Biochemist: The target is adenosine 5'-phosphosulfate reductase: MAYDQTSATAPGLAARLDAELRDAHPSEILRTAHEHFGDKLALVSSFGAESAVLLHLASRVSPGLPVLFLDTGMLFGQTLDYRKNIAAQFGLTDVRDLRPAFADLATQDPNSDLWRTSVDGCCHIRKVLPLDRALGGFDAWITGRKRFHGGDRLSLPVVEEADGKIKFNPLANWSKAELDAYVAEHDLPAHPLVAQGYASVGCWPCTQPSDDGRSGRWAGQEKTECGIHVARAPGVAPNVGGDI

The starting minibinder is: MSKKEIEEMLDILEDIHYVLMRELEKVHYRKRRNRDNGDDDSDDELQKRLSSQYKIIHSLLYIVSQMIFILEKMQ

This is the structural model for those sequences.
Amino acid sequence: MAYDQTSATAPGLAARLDAELRDAHPSEILRTAHEHFGDKLALVSSFGAESAVLLHLASRVSPGLPVLFLDTGMLFGQTLDYRKNIAAQFGLTDVRDLRPAFADLATQDPNSDLWRTSVDGCCHIRKVLPLDRALGGFDAWITGRKRFHGGDRLSLPVVEEADGKIKFNPLANWSKAELDAYVAEHDLPAHPLVAQGYASVGCWPCTQPSDDGRSGRWAGQEKTECGIHVARAPGVAPNVGGDI
Amino acid sequence: MSKKEIEEMLDILEDIHYVLMRELEKVHYRKRRNRDNGDDDSDDELQKRLSSQYKIIHSLLYIVSQMIFILEKMQ
């Protein structure tokens, strides 16, 4: 009966899609997202240590899919090079660089050192705000979040509703072994910093070498998410971080 | 100043800001590497020079950011 199930806020759509896709392969999840949302769907990627798998899967389903890359102004030069190489190699035709508004930088981070006193404030102006502005043109978006990262991600659904939009987590069910098998099967290029001991790659002030996947991000802080996945509650900034 | 001239100046300032951020990354890395050397291998004079460069780049970033802010307000 519901011929128009593509509206961003259709009641129960996320729950129905999640039940349908709970055990589906990431390619099926991506195809279903594309069929439902068409040009109102975007993929958000950090082009980091584990990003190649999702980007490659998405490129095989829809090479024209808009890919939103958060260029915070504080990424490693190697990440900027990797983003260009991956887009070219996978045939991704619509990678969009999202940068902080200079008005926000001038008023809130004029010395580019806010990360020293407020990592959450820094991520807010360099990641959250640019993403919110870009997502205004989309009804749904795709993330690379995975349950095996632990913490708040242990209960991660495949499809969820947040802030009036549908989020797809196609890799929610994949293990590290499944990711590694995909990388080997398709000979996917590694992020250049992985060979230097970086298990998770973000902004250079908040990233250190680490063996455990995420402890090298925001060292000495209790932050494990960058805030773009955090449900907005007034006056609360939960300690979350990780892959976009 | 015309709107076109403001936009051209903004493009230049944004390129300068980007270059300054790249230079800040390089200095940050060198400061970390020099600090992480053992006592016998660390170079205190190099660390002082790098810290001065770091401060200068931050000051330049501030100036460029304020110029961008002013020009955006003129539009």
């Amino acid at each position: 009966m519901a011929y128009d199930q593509t509206s961003a806020t259709a009641p129960g759509l996320a729950a129905r899609l999640d039940a349908e896709l709970r055990d589906a392969h990431p390619s099926e999840i991506l195809r279903t997202a594309h069929e439902h949302f068409g040009d109102k769907l975007a993929l958000v990627s950090s082009f980091g240590a584990e990003s190649a798998v999702l980007l490659h899967l998405a490129s095989r389903v829809s090479p024209g899919l808009p890919v939103l890359f958060l260029d915070t102004g504080m990424l490693f030069g190697q990440t900027l090079d990797y983003r260009k190489n991956i887009a070219a190699q996978f045939g991704l035709t619509d990678v969009r660089d999202l940068r902080p508004a200079f008005a926000d930088l001038a008023t809130q981070d004029p010395n580019s050192d806010l990360w020293r006193t407020s990592v959450d404030g820094c991520c807010h102006i360099r990641k959250v705000l640019p993403l919110d502005r870009a997502l205004g043109g989309f009804d749904a978006w795709i993330t690379g979040r995975k349950r095996f990262h632990g913490g708040d991600r242990l209960s991660l659904p495949v499809v969820e509703e947040a802030d009036g939009k549908i989020k797809f987590n196609p890799l929610a069910n994949w293990s590290k072994a499944e990711l590694d098998a995909y990388v080997a099967e398709h000979d996917l290029p590694a992020h250049p910093l992985v060979a230097q001991g970086y298990a998770s790659v973000g902004c250079w002030p908040c990233t250190q070498p680490s063996d455990d996947g995420r402890s090298g991000r925001w060292a000495g802080q209790e932050k494990t998410e960058c805030g773009i996945h955090v449900a907005r509650a007034p006056g609360v900034a939960p300690n979350v971080g990780g892959d976009i | 100043m015309s709107k076109k001239e403001i936009e051209e100046m903004l493009d230049i300032l944004e390129d300068i800001h980007y270059v300054l951020m790249r230079e800040l990354e390089k200095v940050h890395y060198r400061k970390r590497r020099n600090r992480d050397n053992g006592d016998d291998d660390s170079d205190d004079e190099l660390q002082k020079r790098l810290s001065s460069q770091y401060k200068i780049i931050h000051s330049l970033l501030y100036i460029v950011s304020q110029m961008i802010f002013i020009l955006e307000k003129m539009q």

All structures and binding outcomes here are computed predictions, not measurements.

Does the binder swap Glu14→Ser weaken or strengthen association with the target?

Structural biologist: Glu14, in the binder's first helix, rests against target Phe102. The swap is predicted to weaken association, and the mutant has no reliable pose. Serine is probably too short to cover that ring.

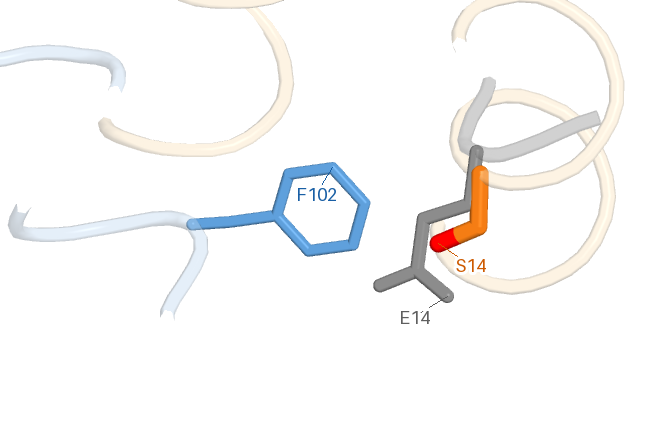
Glu14→Ser beside target Phe102, with the old side chain gray, the new one orange and the target blue. Only one of the repeated predictions is pictured each time, with dashes for its possible hydrogen bonds; only those that persist from model to model count as bonds in the text.

Biochemist: Is Tyr62→Glu worse at binding than the parent, our best design so far?

Structural biologist: Tyr62, in the second helix, lies against target Pro110 and Asn111, with a backbone-to-backbone hydrogen bond to Pro110. Yes, it is predicted to be worse. Its placement is uncertain, but a carboxylate may be a poor substitute for a ring against proline.

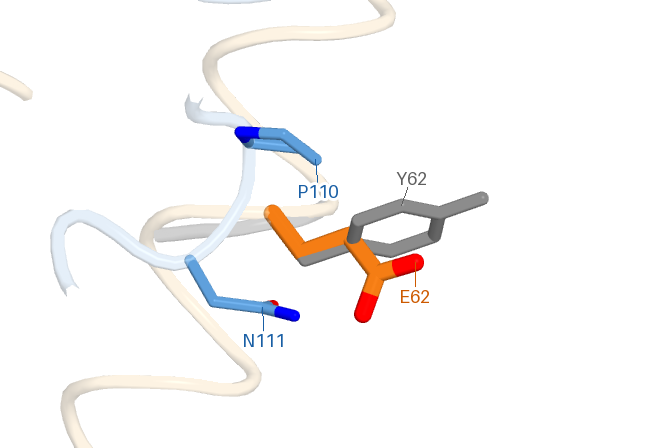
Tyr62→Glu with target Pro110 and Asn111.

Biochemist: I'm worried Glu25→Asp might wreck binding. Should I be?

Structural biologist: Glu25, in the first helix, contacts target Phe76 and Trp204 and hydrogen-bonds to the backbone of Gly77. Yes, binding is predicted to worsen. No dependable pose emerges. Aspartate keeps the charge but is one carbon shorter, so reach probably matters.

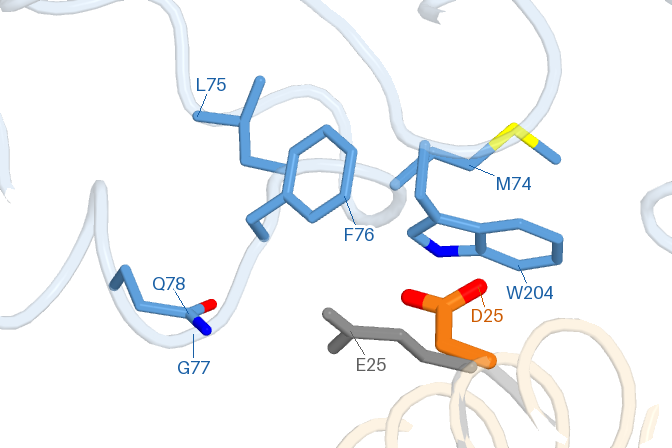
Glu25→Asp overlaid on the parent's pose, near target Phe76, Gly77 and Trp204.

Biochemist: Rate Arg22→Phe as a modification to binding.

Structural biologist: Arg22, in the first helix, hydrogen-bonds to the target's Leu75 backbone and leans on Leu80. Harmful, the prediction says. The new contacts are unclear, but phenylalanine's side chain cannot donate that bond.

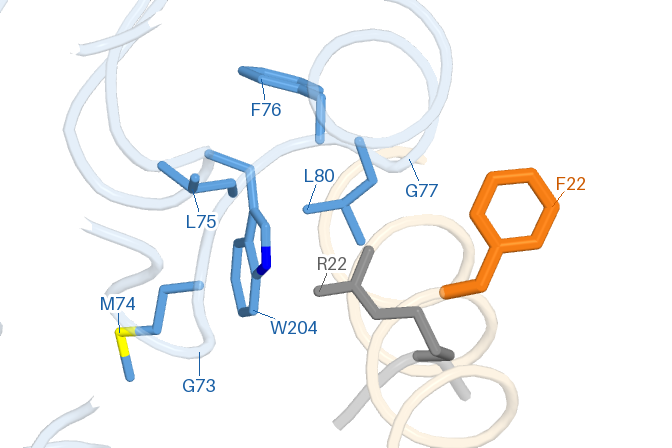
Arg22→Phe with target Leu75 and Leu80.

Biochemist: Does Arg22→Trp weaken or strengthen association?

Structural biologist: It replaces the same arginine at target Leu75 and Leu80, and weakens the modelled association. This mutant also lacks a trustworthy pose. Both aromatic swaps suggest that bulk cannot replace arginine's flexible reach and charged tip.

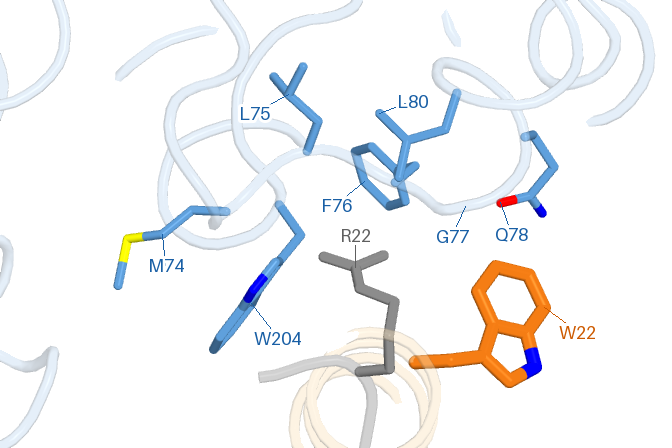
Arg22→Trp with target Leu75 and Leu80.

Biochemist: Is Leu61→Val worse at binding than the parent?

Structural biologist: Leu61, in the second helix, only grazes target Pro110, Asn111 and Ser112. Yes, it is computed to be worse. There is no settled pose, and such light contacts hardly explain the loss. Valine's lower preference for helices might contribute.

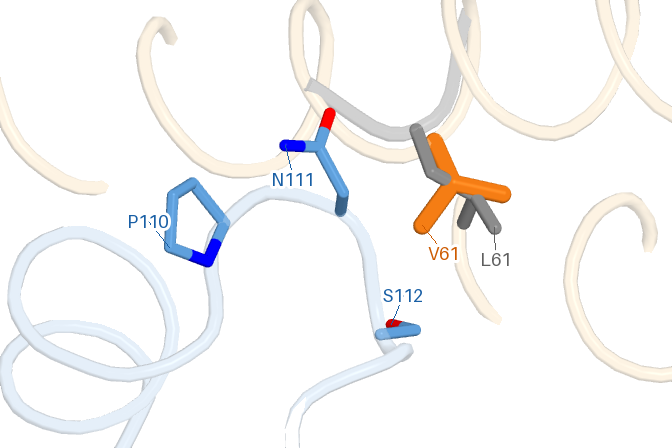
Leu61→Val overlaid on the parent's pose, near target Pro110, Asn111 and Ser112.

Biochemist: Should I worry that Tyr18→Asn might wreck binding?

Structural biologist: Tyr18, in the first helix, just brushes target Asp71 and Leu80. Yes, binding is expected to worsen. The mutant cannot be placed reliably, so the cause is unclear, though the ring may fill space that asparagine leaves empty.

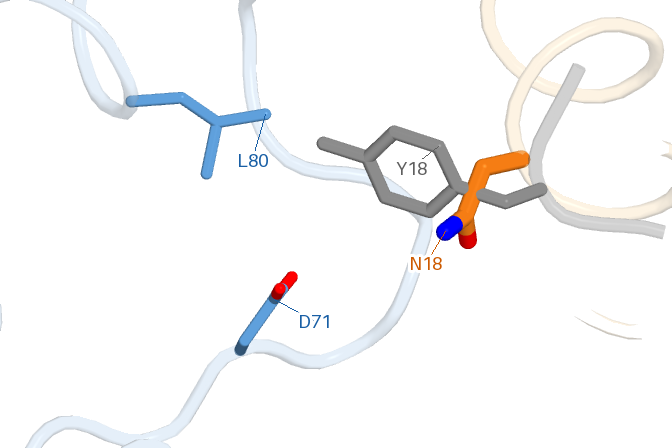
Tyr18→Asn with target Asp71 and Leu80.

Biochemist: How would you rate Leu61→Pro?

Structural biologist: This is again the leucine skimming the target's loop from Pro110 to Ser112. Most likely harmful, by prediction, and its pose is unresolved. Proline lacks the backbone hydrogen a helix needs, so both swaps here may unsettle the second helix.

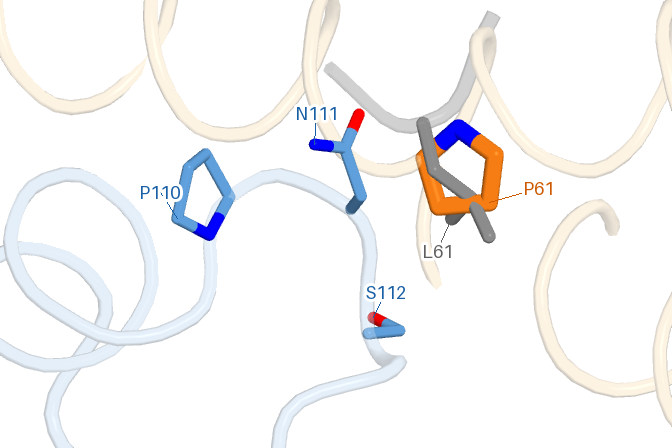
Leu61→Pro overlaid on the parent's pose, near target Pro110, Asn111 and Ser112.

Biochemist: Does His58→Leu weaken or strengthen association?

Structural biologist: His58, in the second helix, hydrogen-bonds to the target's Asn111 backbone and touches Asp113. The swap weakens predicted association. The geometry is uncertain, but leucine would forfeit that bond and put a nonpolar group beside a carboxylate.

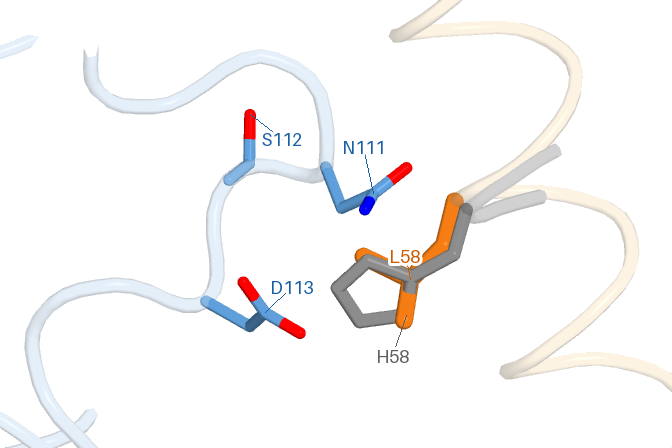
His58→Leu with target Asn111, Ser112 and Asp113.

Biochemist: Is Phe69→Val worse at binding than the parent?

Structural biologist: The parent is still the starting design, whose second-helix Phe69 sits against target Ala106 and Thr107. No, the mutant is predicted to be better, and becomes the parent. Val69 keeps only the Ala106 contact. Binder Ser65 now touches target Pro110 and hydrogen-bonds to its backbone, binder Ile68 shifts from target Phe102 to Ala106, and binder Glu25 loses its bond to target Gly77. A smaller side chain may let this helix settle closer.

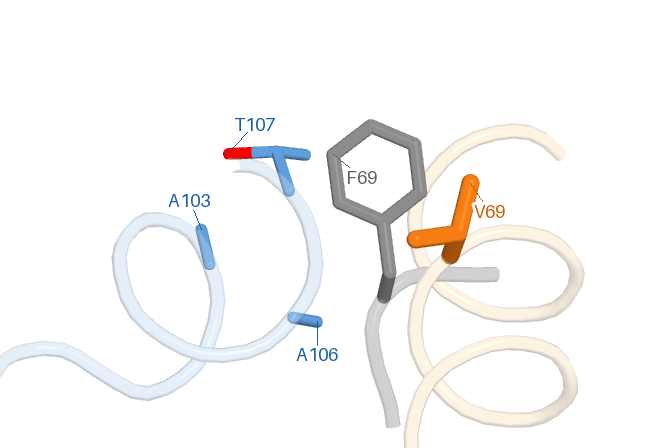
Phe69→Val with target Ala103, Ala106 and Thr107.

Biochemist: I'm worried Tyr29→Met might wreck binding. Should I be?

Structural biologist: Tyr29, in the first helix, hydrogen-bonds to target Gln196. No, predicted binding improves greatly, and the swap is carried forward. Met29 lies against target Phe76 instead. Binder Glu25 regains its bond to the target's Gly77 backbone, and binder His28 meets target Trp115. Flexible, nonpolar packing against Phe76 is plausibly worth more than the old hydrogen bond.

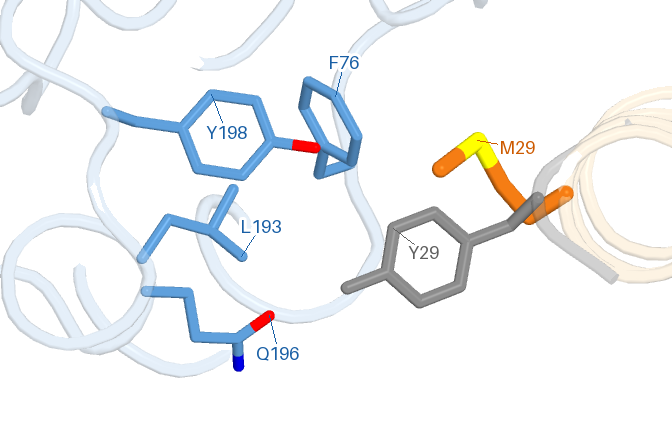
Tyr29→Met with target Phe76 and Gln196.

Biochemist: Rate Tyr54→Glu as a modification to that parent.

Structural biologist: Tyr54, in the second helix, hydrogen-bonds to target Arg116. Beneficial, according to the prediction, so it stays. Glu54 makes only glancing contact with that arginine, so direct contacts don't explain the gain. Longer-range attraction between opposite charges is one possibility.

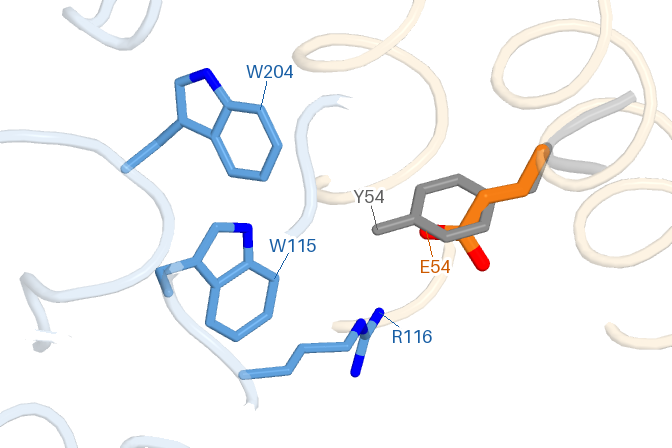
Tyr54→Glu with target Trp115, Arg116 and Trp204.

Biochemist: Does Arg32→Gly weaken or strengthen association?

Structural biologist: In this parent, first-helix Arg32 hydrogen-bonds to the target backbone at Trp204 and Thr207. The swap is predicted to weaken association, so arginine stays. Gly32 has no lasting target contact, and binder Arg22 loses touch with target Leu80. Losing those bonds probably matters, and glycine may also loosen the helix.

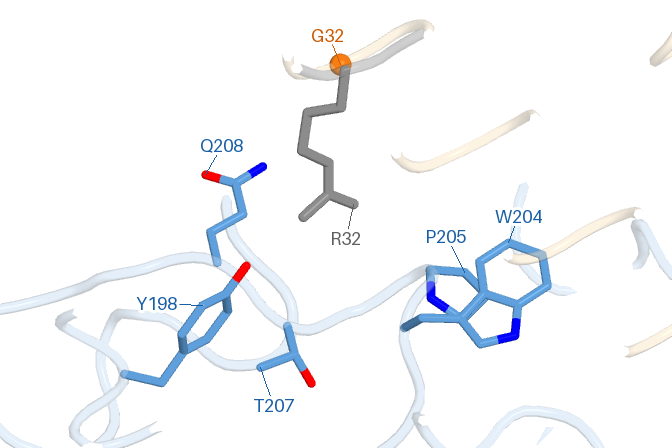
Arg32→Gly with target Tyr198, Trp204 and Thr207.

Biochemist: Is Ile68→Arg worse at binding than the parent?

Structural biologist: Ile68, in the second helix, by now touches both Phe102 and Ala106 of the target. Yes, it is modelled as worse, and is dropped. Arg68 keeps only Phe102. Binder Glu14 gains a salt bridge to target Arg99, and binder Met29 and His58 pick up target Trp204 and Asp113, respectively. However, binder Glu14 and His17 both leave target Phe102, and binder Arg22 leaves target Leu80. The long, charged side chain may disrupt packing around Phe102 more than the new contacts can repay.

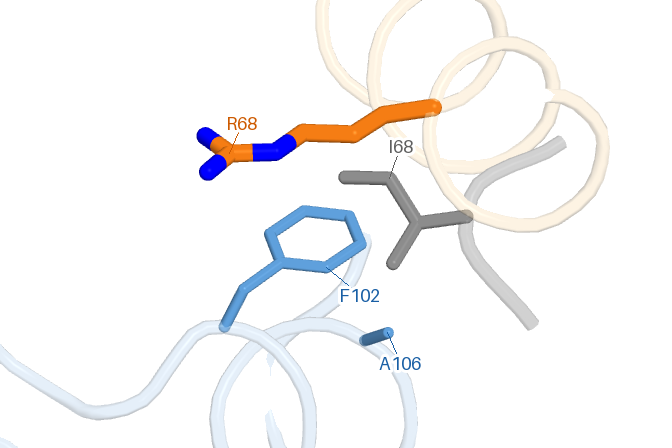
Ile68→Arg with target Phe102 and Ala106.

Biochemist: Should I worry about Ile68→Ala?

Structural biologist: It replaces the same isoleucine against target Phe102 and Ala106. No, it is expected to enhance binding, and is kept. Ala68 touches only Phe102. Binder Leu13 gains contact with target Phe102, binder His17 with target Leu105, and binder Tyr18 with target Asp71. Binder His28 and Tyr62 lose target Trp115 and Asn111, respectively. A small residue here may make room for the first helix to close in.

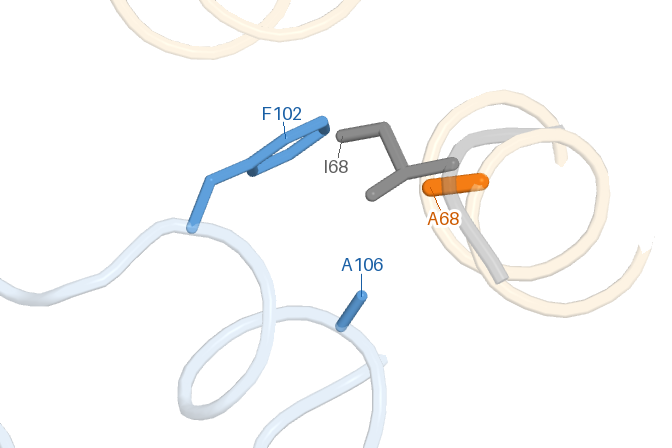
Ile68→Ala with target Phe102 and Ala106.

Biochemist: Which design ranks best overall?

Structural biologist: The one combining Tyr29→Met, Tyr54→Glu, Ile68→Ala and Phe69→Val. Its interface is confidently modelled, and its predicted binding is far better than the starting design's. Its sequence is: MSKKEIEEMLDILEDIHYVLMRELEKVHMRKRRNRDNGDDDSDDELQKRLSSQEKIIHSLLYIVSQMAVILEKMQ

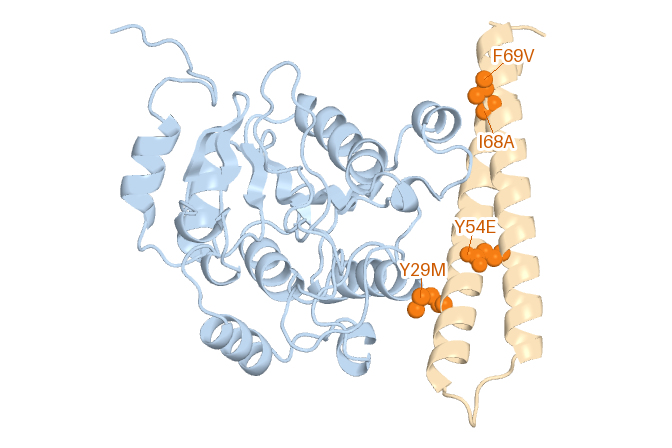
The final complex, with the target pale blue, the binder pale orange and side chains that differ from the start as orange spheres.

Biochemist: What does this target want from a binder?

Structural biologist: The predictions favor covering the target's aromatic rings. Its Phe102 is met by binder Leu13, Glu14, His17, Val64 and Ala68, its Phe76 by binder Glu25 and Met29, and its Trp204 by binder Leu24, Glu25 and His28. Flexible, nonpolar methionine at binder position 29 gives the largest predicted gain.

They also favor polar side chains that reach the target's backbone: binder Arg22, Glu25, Arg32 and His58, with Ser65 making a similar but untested bond. Elsewhere on the binder, they prefer small residues at 68 and 69, glutamate at 54, leucine at 61 and tyrosines at 18 and 62. In the final model, those tyrosines respectively hydrogen-bond to target Asp71 and rest on target Pro110.

They argue against shortening binder Glu14, Tyr18 or Glu25, removing the backbone-binding groups at 22, 32 or 58, putting arginine at 68, or placing poor helix formers at 61, however marginal that position's contacts look.